# Nanobody mutations against a phage tail assembly protein

The target is a phage tail assembly protein from Bacillaceae, possibly a single domain of it.

Target sequence: MIEVKLTKPIEIDGKKIEVIKLDLEGLTGADILEVERELRANRTQFNILSQETQLAIAARASGIIADELQKLHWSDFLDVTAQVQLFLLGMESEEQETSEKQQ

The binder is a 118-residue nanobody, numbered sequentially rather than by an antibody scheme.

Starting sequence: QVKLEESGGGLVQAGGSLRLSCAASGRTFDIRIVGWFRQTPGKERELVAAIVVGNGITHYADSVKGRFTISRDNAKSTVYLQMNSLKPEDTAVYYCAASTIYGESLYWGPGTQVTVSS

The two are predicted to dock like this:
């Protein structure tokens, strides 16, 4: 369980939220397929480096819908999506070569 | 565009230390996360450590926790990996990688060899 302490708490359904809890390790293949479907509906592609993908994953990992997560102060939003990106990078994402051999 | 160049690799005895540097040039203000990956022949690259440039939050692979420390020097646009208590299992090519706030792909350095002898 990854926890992100907010610098500017938000309110959801009358409750003050000071920490976003991300259960990234608990996500299933069904969760990822749903994220892909949502991204296709918005005419975007699943890309672990994009904040839109990271937001959709954060919503499923936190149980907080993406619209509510978008209400975060921008620095807290970037912190939440960065945690998702770190986790996805740790799953040994596809290797990419950007060195001289690609020129 | 962002350009990355690693330095500081080499040969070291087990139990020793090395400090890797990842110098960034180009549009360095766009960089969001810098990570160190390593790769042994025949295996996929694995994330070793990463740092969020803006706020300094770090992440470490379990295999290196307590031995490796990632840090940043924003004035020099450089990220460091201090590697202590090195083991032969740490032998690999180490790559620096960066993601930007635009998120399209990772920028990679050419890699630096670290060899830990027993």
């Amino acid at each position: 369980m990854i926890e992100v302490k907010l610098t500017k708490p938000i309110e959801i359904d009358g409750k003050k939220i000071e920490v976003i809890k991300l259960d990234l390790e608990g996500l299933t293949g069904a969760d990822i397929l749903e994220v892909e479907r949502e991204l296709r509906a918005n005419r975007t592609q699943f890309n672990i480096l994009s904040q839109e993908t990271q937001l959709a994953i954060a919503a499923r990992a936190s149980g907080i819908i993406a619209d509510e997560l978008q209400k975060l102060h921008w620095s807290d939003f970037l912190d939440v999506t960065a945690q998702v990106q770190l986790f996805l990078l740790g799953m040994e994402s596809e290797e990419q070569e950007t060195s001289e051999k690609q020129q | 565009q962002v350009k990355l160049e690693e330095s500081g690799g080499g040969l070291v005895q087990a139990g020793g230390s090395l400090r890797l540097s990842c110098a960034a040039s180009g549009r360095t203000f766009d960089i969001r996360i810098v990570g160190w990956f390593r790769q042994t022949p025949g295996k996929e690259r694995e994330l070793v450590a990463a740092i969020v440039v803006g706020n300094g939050i770090t992440h470490y692979a379990d295999s290196v926790k307590g031995r490796f420390t990632i840090s940043r020097d924003n004035a020099k646009s450089t990220v460091y990996l201090q590697m202590n208590s090195l083991k032969p299992e740490d032998t690999a090519v180490y790559y620096c990688a960066a993601s930007t706030i635009y998120g399209e792909s990772l920028y990679w350095g050419p890699g630096t060899q670290v060899t830990v002898s027993s």

The site combines a largely helical face, running from target S75 to E94, with a stretch from N47 to Q54. All structures and outcomes here are computed predictions and may not reflect real binding. Each variant is made from, and compared with, the best design so far, called the template.

## 1. L106→F

L106→F in CDR3 produces predicted binding equivalent to the template's, and is not kept. Leucine rests against target L49, and the larger phenylalanine also reaches target L89. The binder shifts and makes some new contacts, but its G103 loses a backbone hydrogen bond to target N47, which may offset them.

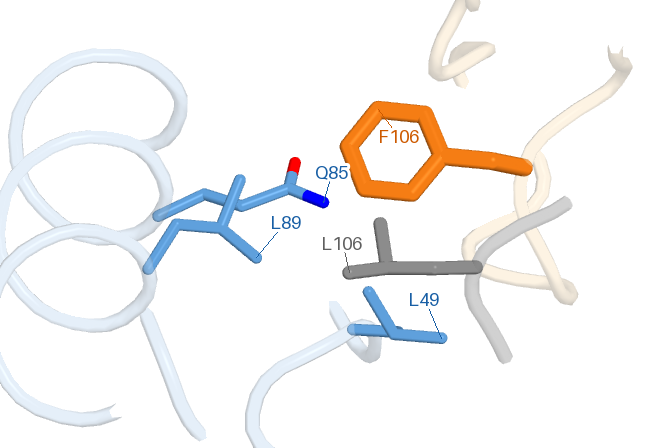
L106→F beside target L49, Q85 and L89, with the old side chain gray, the new one orange and target residues blue. Here and below, any dashes link polar atoms that lie close in one sampled model; the description keeps to bonds found in a majority of the models.

## 2. R32→K, S99→R, G103→Y, S105→D

The predicted result for these four mutations is a large loss. The variant has no reliable placement, so the cause is unclear. In the template, R32 of CDR1 lies against target Q51, T81 and A82 and hydrogen-bonds to Q54, T81, Q85 and the L78 backbone. Lysine probably cannot reproduce that network, and arginine may be too long to replace binder S99's hydrogen bond to target Q85.

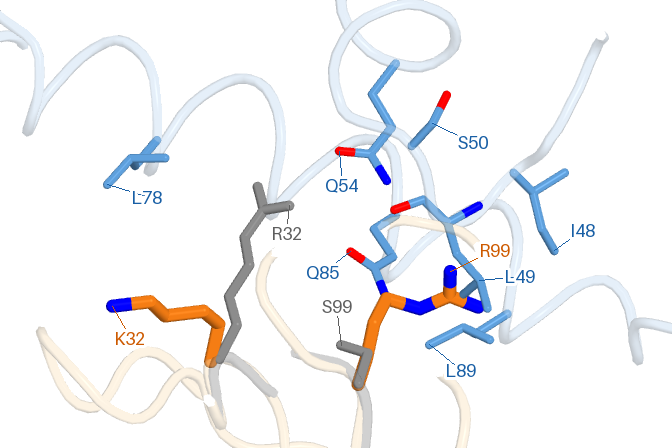
R32→K and S99→R overlaid on the template's pose, near target L49, Q54, L78 and Q85.

## 3. I33→H, G103→M, L106→H

This set likely disfavors complex formation, and no dependable pose emerges. Binder I33 normally sits against target A82, Q85 and L86, and binder L106 against target L49. Polar histidines may suit these greasy spots poorly, though their effect cannot be separated from that of G103→M.

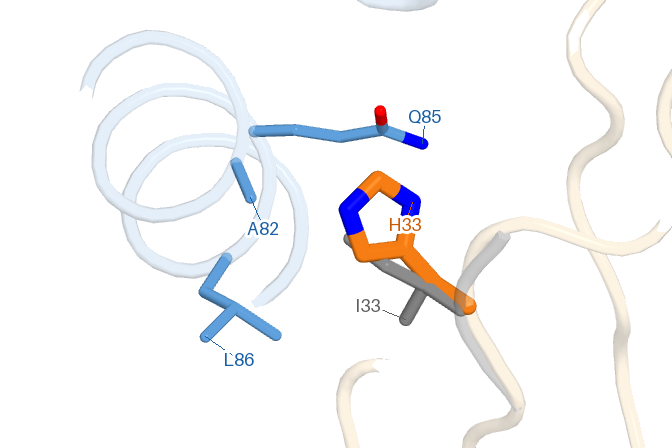
I33→H overlaid on the template's pose, with target A82, Q85 and L86.

## 4. R32→S, A50→W, I101→T

Compared with the template, this variant is predicted to bind much more loosely, and its position is uncertain. Serine is too short to fill the space of R32, while tryptophan adds bulk where binder A50 only grazes target L86. Either could contribute, as could changing I101, which brushes target Q51.

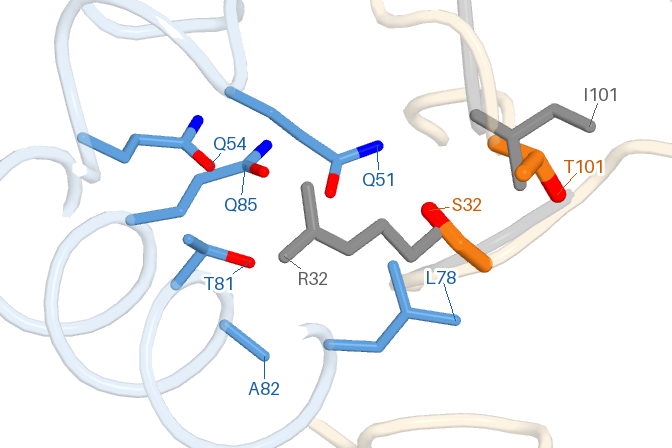
R32→S and I101→T overlaid on the template's pose, near target Q51, Q54, L78 and T81.

## 5. G103→L, L106→F, Y107→V

The binding prediction for this CDR3 trio is essentially no change, so the template stays. Position 103 gives up its backbone hydrogen bond to target N47 and merely skims L49, while F106 again spans target L49 and L89. Binder I101 and E104 pick up packing on target L78 and S50, possibly compensating. Neither residue at 107 makes lasting contact.

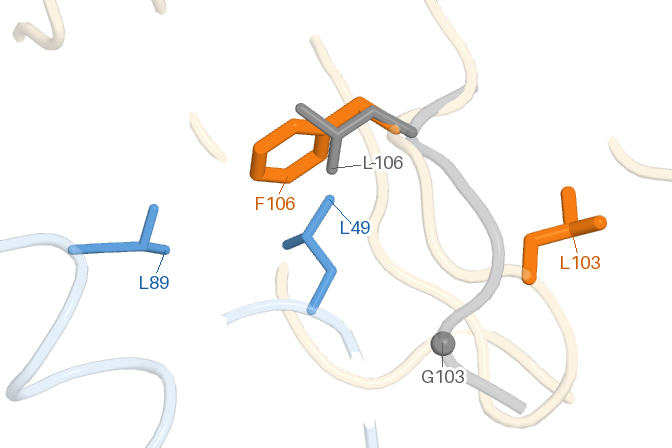
L106→F and G103→L near target L49 and L89, with the old binder overlaid on the new pose.

## 6. E104→Y

E104→Y likely leaves complex formation unaffected and is not adopted. Tyrosine keeps the backbone hydrogen bond to target N47, leans on S50 and hydrogen-bonds to E52. Binder G103 loses its own bond to target N47, so the changes may cancel.

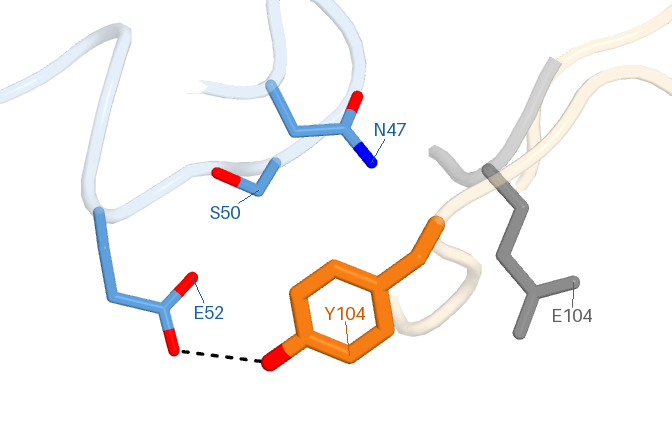
E104→Y with target N47, S50 and E52.

## 7. R32→W, I33→F, I57→L

These mutations produce looser predicted binding than the template, without a trustworthy pose. Two adjacent large rings may crowd the helix around target A82, where R32 and I33 fit before. The change at 57 is conservative and affects a residue that only brushes target Q83.

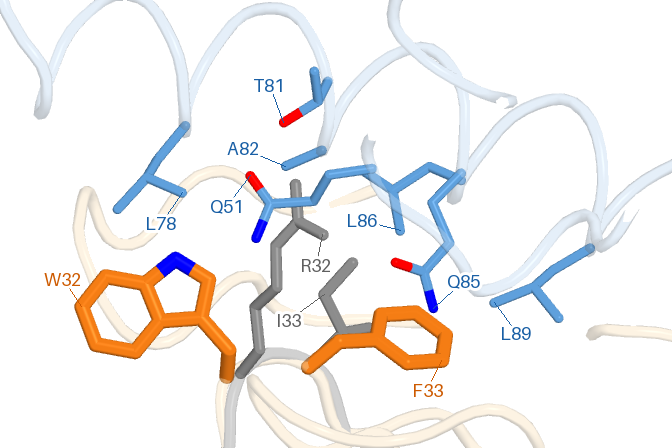
R32→W and I33→F overlaid on the template's pose, near target T81, A82, Q85 and L86.

## 8. R32→P, G103→I, E104→I

The computed outcome for this combination is a loss, and the binder cannot be placed with confidence. Proline lacks the reach of arginine and constrains CDR1. Branched residues at 103 and 104 might also disturb the backbone that bonds to target N47.

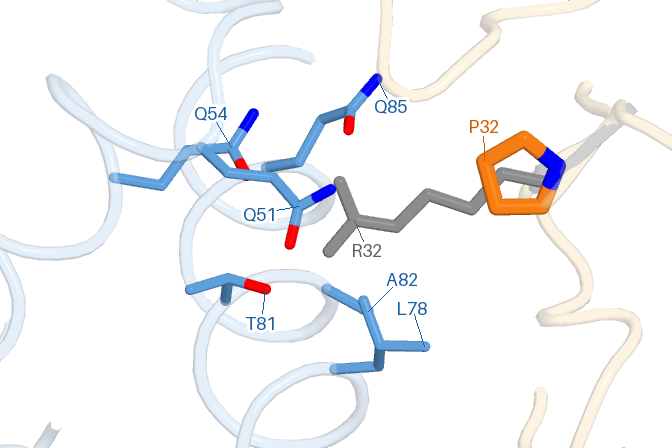
R32→P overlaid on the template's pose, near target Q51, Q54, L78 and T81.

## 9. R32→D, I57→L, Y107→F

This variant likely disfavors complex formation and also lacks a settled pose. Aspartate is short and puts a negative charge on a face that carries target D79. It is the likeliest cause, since binder positions 57 and 107 have little or no contact, but it is not tested alone.

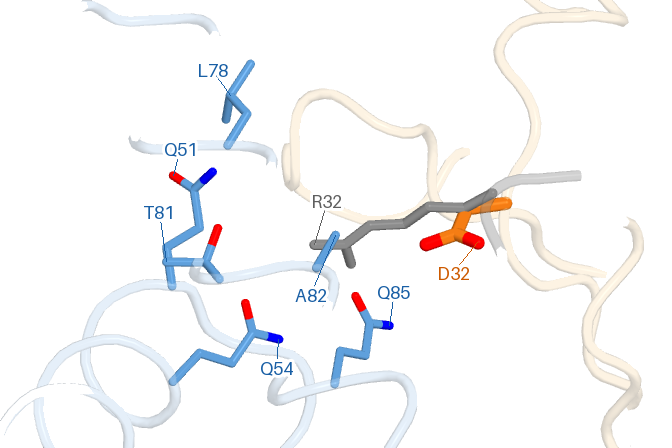
R32→D with target Q51, Q54, L78, T81, A82 and Q85.

## 10. G54→R

G54→R in CDR2 produces much tighter predicted binding and becomes the template. Glycine has no stable contact, whereas arginine lies along target S75 and forms a salt bridge with D79. Binder I33 also reaches target L89. The charge pair probably outweighs the hydrogen bonds lost from binder R32 to target Q85 and from binder G103 to target N47.

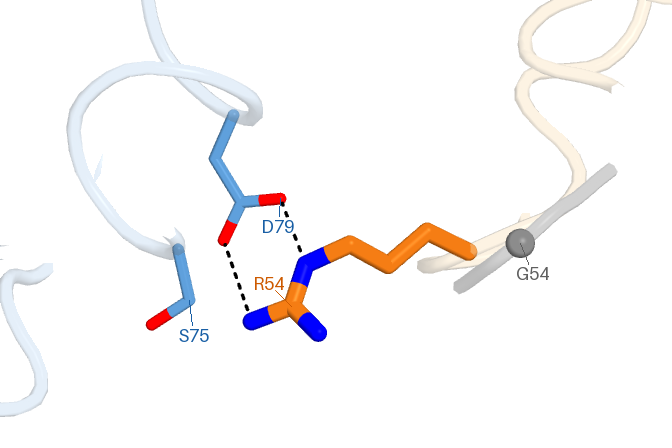
G54→R with target S75 and D79.

## 11. R32→F, H59→I, E104→S

The prediction for these mutations is a gain, and all three are carried forward. Phenylalanine trades the hydrogen bonds of R32 for broad packing on target Q51, L78, T81, A82 and Q85, suggesting that covering this patch can substitute for polar bonding. I59 keeps contact with target L86, and S104 keeps the backbone bond to target N47.

As the pose shifts, binder R54 gains target L78 and binder I33 leaves target L89. No single mutation can be credited.

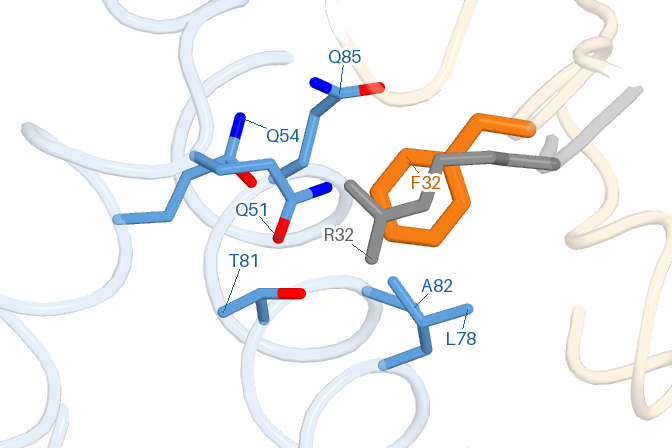
R32→F with target Q51, Q54, L78, T81, A82 and Q85.

## 12. I57→L

I57→L likely makes no difference to complex formation, and the template is unchanged. The side chain moves from target L86 to Q83, apparently an even exchange.

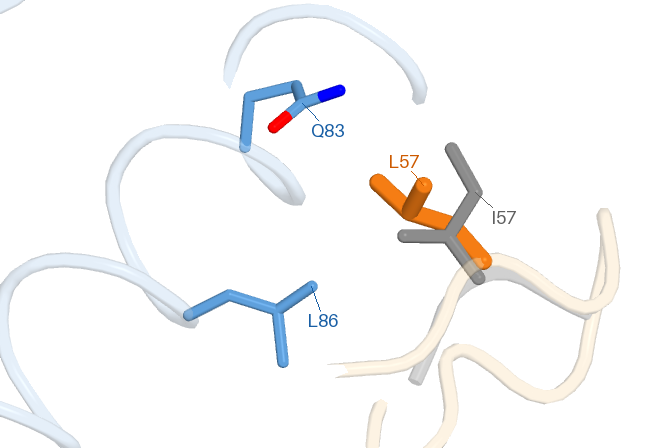
I57→L with target Q83 and L86.

## 13. A50→Q

Relative to the template, A50→Q produces far looser predicted binding, with no reliable pose. Alanine sits just at the edge of target L86, and a longer, polar side chain probably lacks room there. This would also fit the result for the variant containing A50→W.

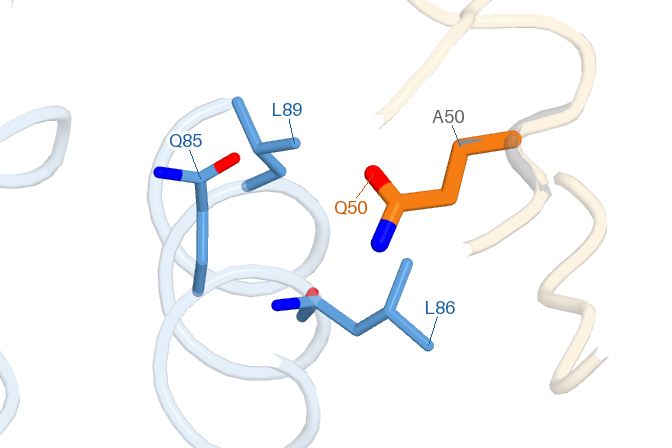
A50→Q overlaid on the template's pose, with target Q85, L86 and L89.

## 14. I57→T, I59→H, Y102→F, S104→L

The computed outcome for this set is a gain, making it the new template. L104 retains the backbone bond to target N47 and adds packing on N47 and S50. In a shifted pose, the ring at 102 moves from target W74 to Q51. T57 and the restored H59 loosen their contact with target L86, so the benefit plausibly comes from CDR3, although no mutation is isolated.

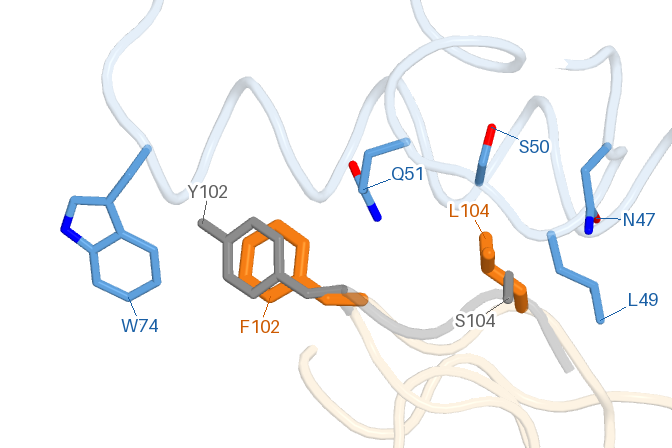
S104→L and Y102→F with target N47, L49, S50, Q51 and W74.

## 15. S99→K

S99→K likely disfavors complex formation strongly. Serine hydrogen-bonds to target Q85, whereas lysine bonds to the L49 backbone and presses against L49 and Q85. Binder F32 loses target T81 and Q85, and binder R54 loses target L78. The long side chain seems to pry the binder off the helix.

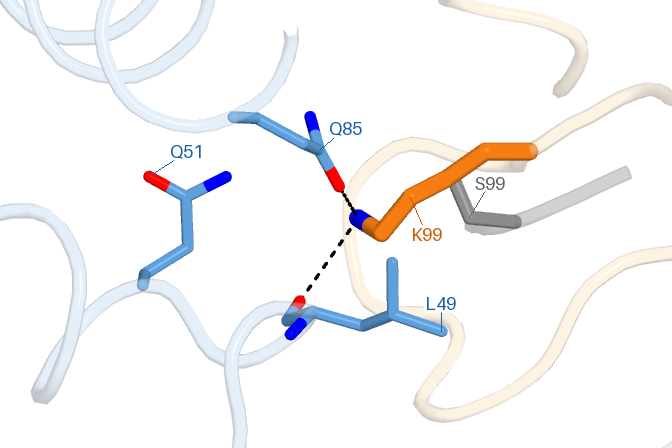
S99→K with target L49, Q51 and Q85.

## 16. F32→H, S99→A, L106→F

This variant is predicted to bind much more loosely than the template. H32 retains only target L78, dropping T81, A82 and Q85, and A99 cannot hydrogen-bond to target Q85. Binder R54 loses target L78, and binder D62 approaches the like-charged target E94. F106 again adds target L89 and was neutral earlier, which points toward the other two mutations.

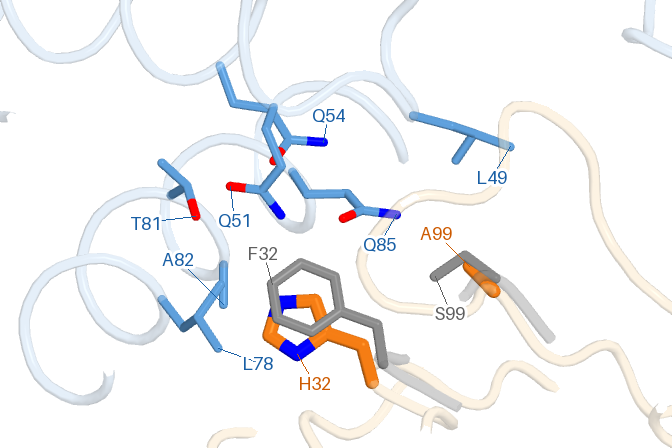
F32→H and S99→A near target L78, T81, A82 and Q85.

## 17. V52→R, N55→F, L104→H

The prediction for these mutations is a large loss, with no credible placement. Arginine puts bulk and charge where binder V52 fits against target A82 and L86. Phenylalanine cannot make binder N55's hydrogen bond to target D79, and histidine may alter the packing on target N47 and S50. Their separate effects are unknown.

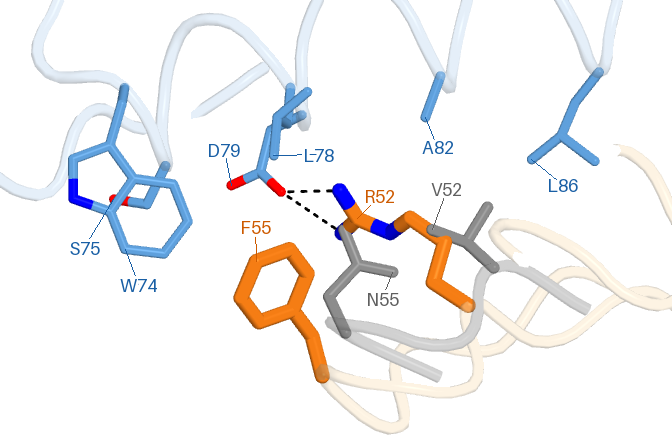
V52→R and N55→F overlaid on the template's pose, near target D79, A82 and L86.

## 18. I33→V, V52→W, G103→P, L104→A

This set likely disfavors complex formation heavily, and the pose is again unresolved. Tryptophan may overfill the space beside target A82 and L86. Valine at 33 and alanine at 104 shorten side chains that packed on the target, and proline may distort CDR3 near target N47.

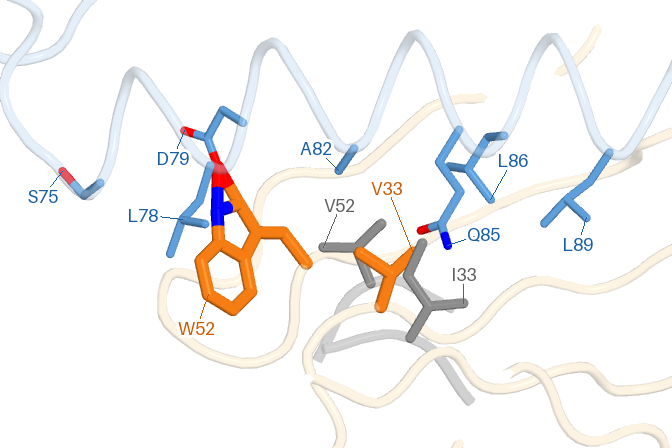
V52→W and I33→V overlaid on the template's pose, near target A82, Q85 and L86.

## What the predictions favor

The best design is variant 14, which carries R32→F, G54→R, I57→T, Y102→F and E104→L relative to the start. It has a confidently modelled interface and much tighter predicted binding than the starting nanobody.

Final sequence: QVKLEESGGGLVQAGGSLRLSCAASGRTFDIFIVGWFRQTPGKERELVAAIVVRNGTTHYADSVKGRFTISRDNAKSTVYLQMNSLKPEDTAVYYCAASTIFGLSLYWGPGTQVTVSS

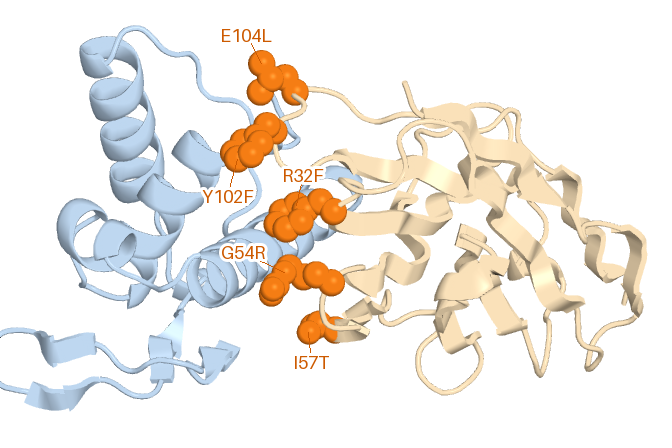
The final complex, with the target pale blue, the binder pale orange and side chains that differ from the start as orange spheres.

The predictions most clearly favor arginine at binder position 54, pairing with target D79 alongside a hydrogen bond from binder N55. They also favor hydrophobic cover of the target helix, with phenylalanine at 32 over L78, T81, A82 and Q85, and compact aliphatic residues at 33 and 52 against L86. Framework L47 meets target L89.

In CDR3, the preferred design has a small hydrogen-bonding serine at 99 for target Q85, and hydrophobic residues at 101, 102, 104 and 106 against target L78, Q51, S50 and L49. Position 104 bonds to target N47 through its backbone and accepts varied side chains.

The clearest things to avoid are long side chains at binder positions 50 and 99. Bulk at 52, rings at 33 and short or polar replacements at 32 also look unfavorable, though they appear only alongside other mutations.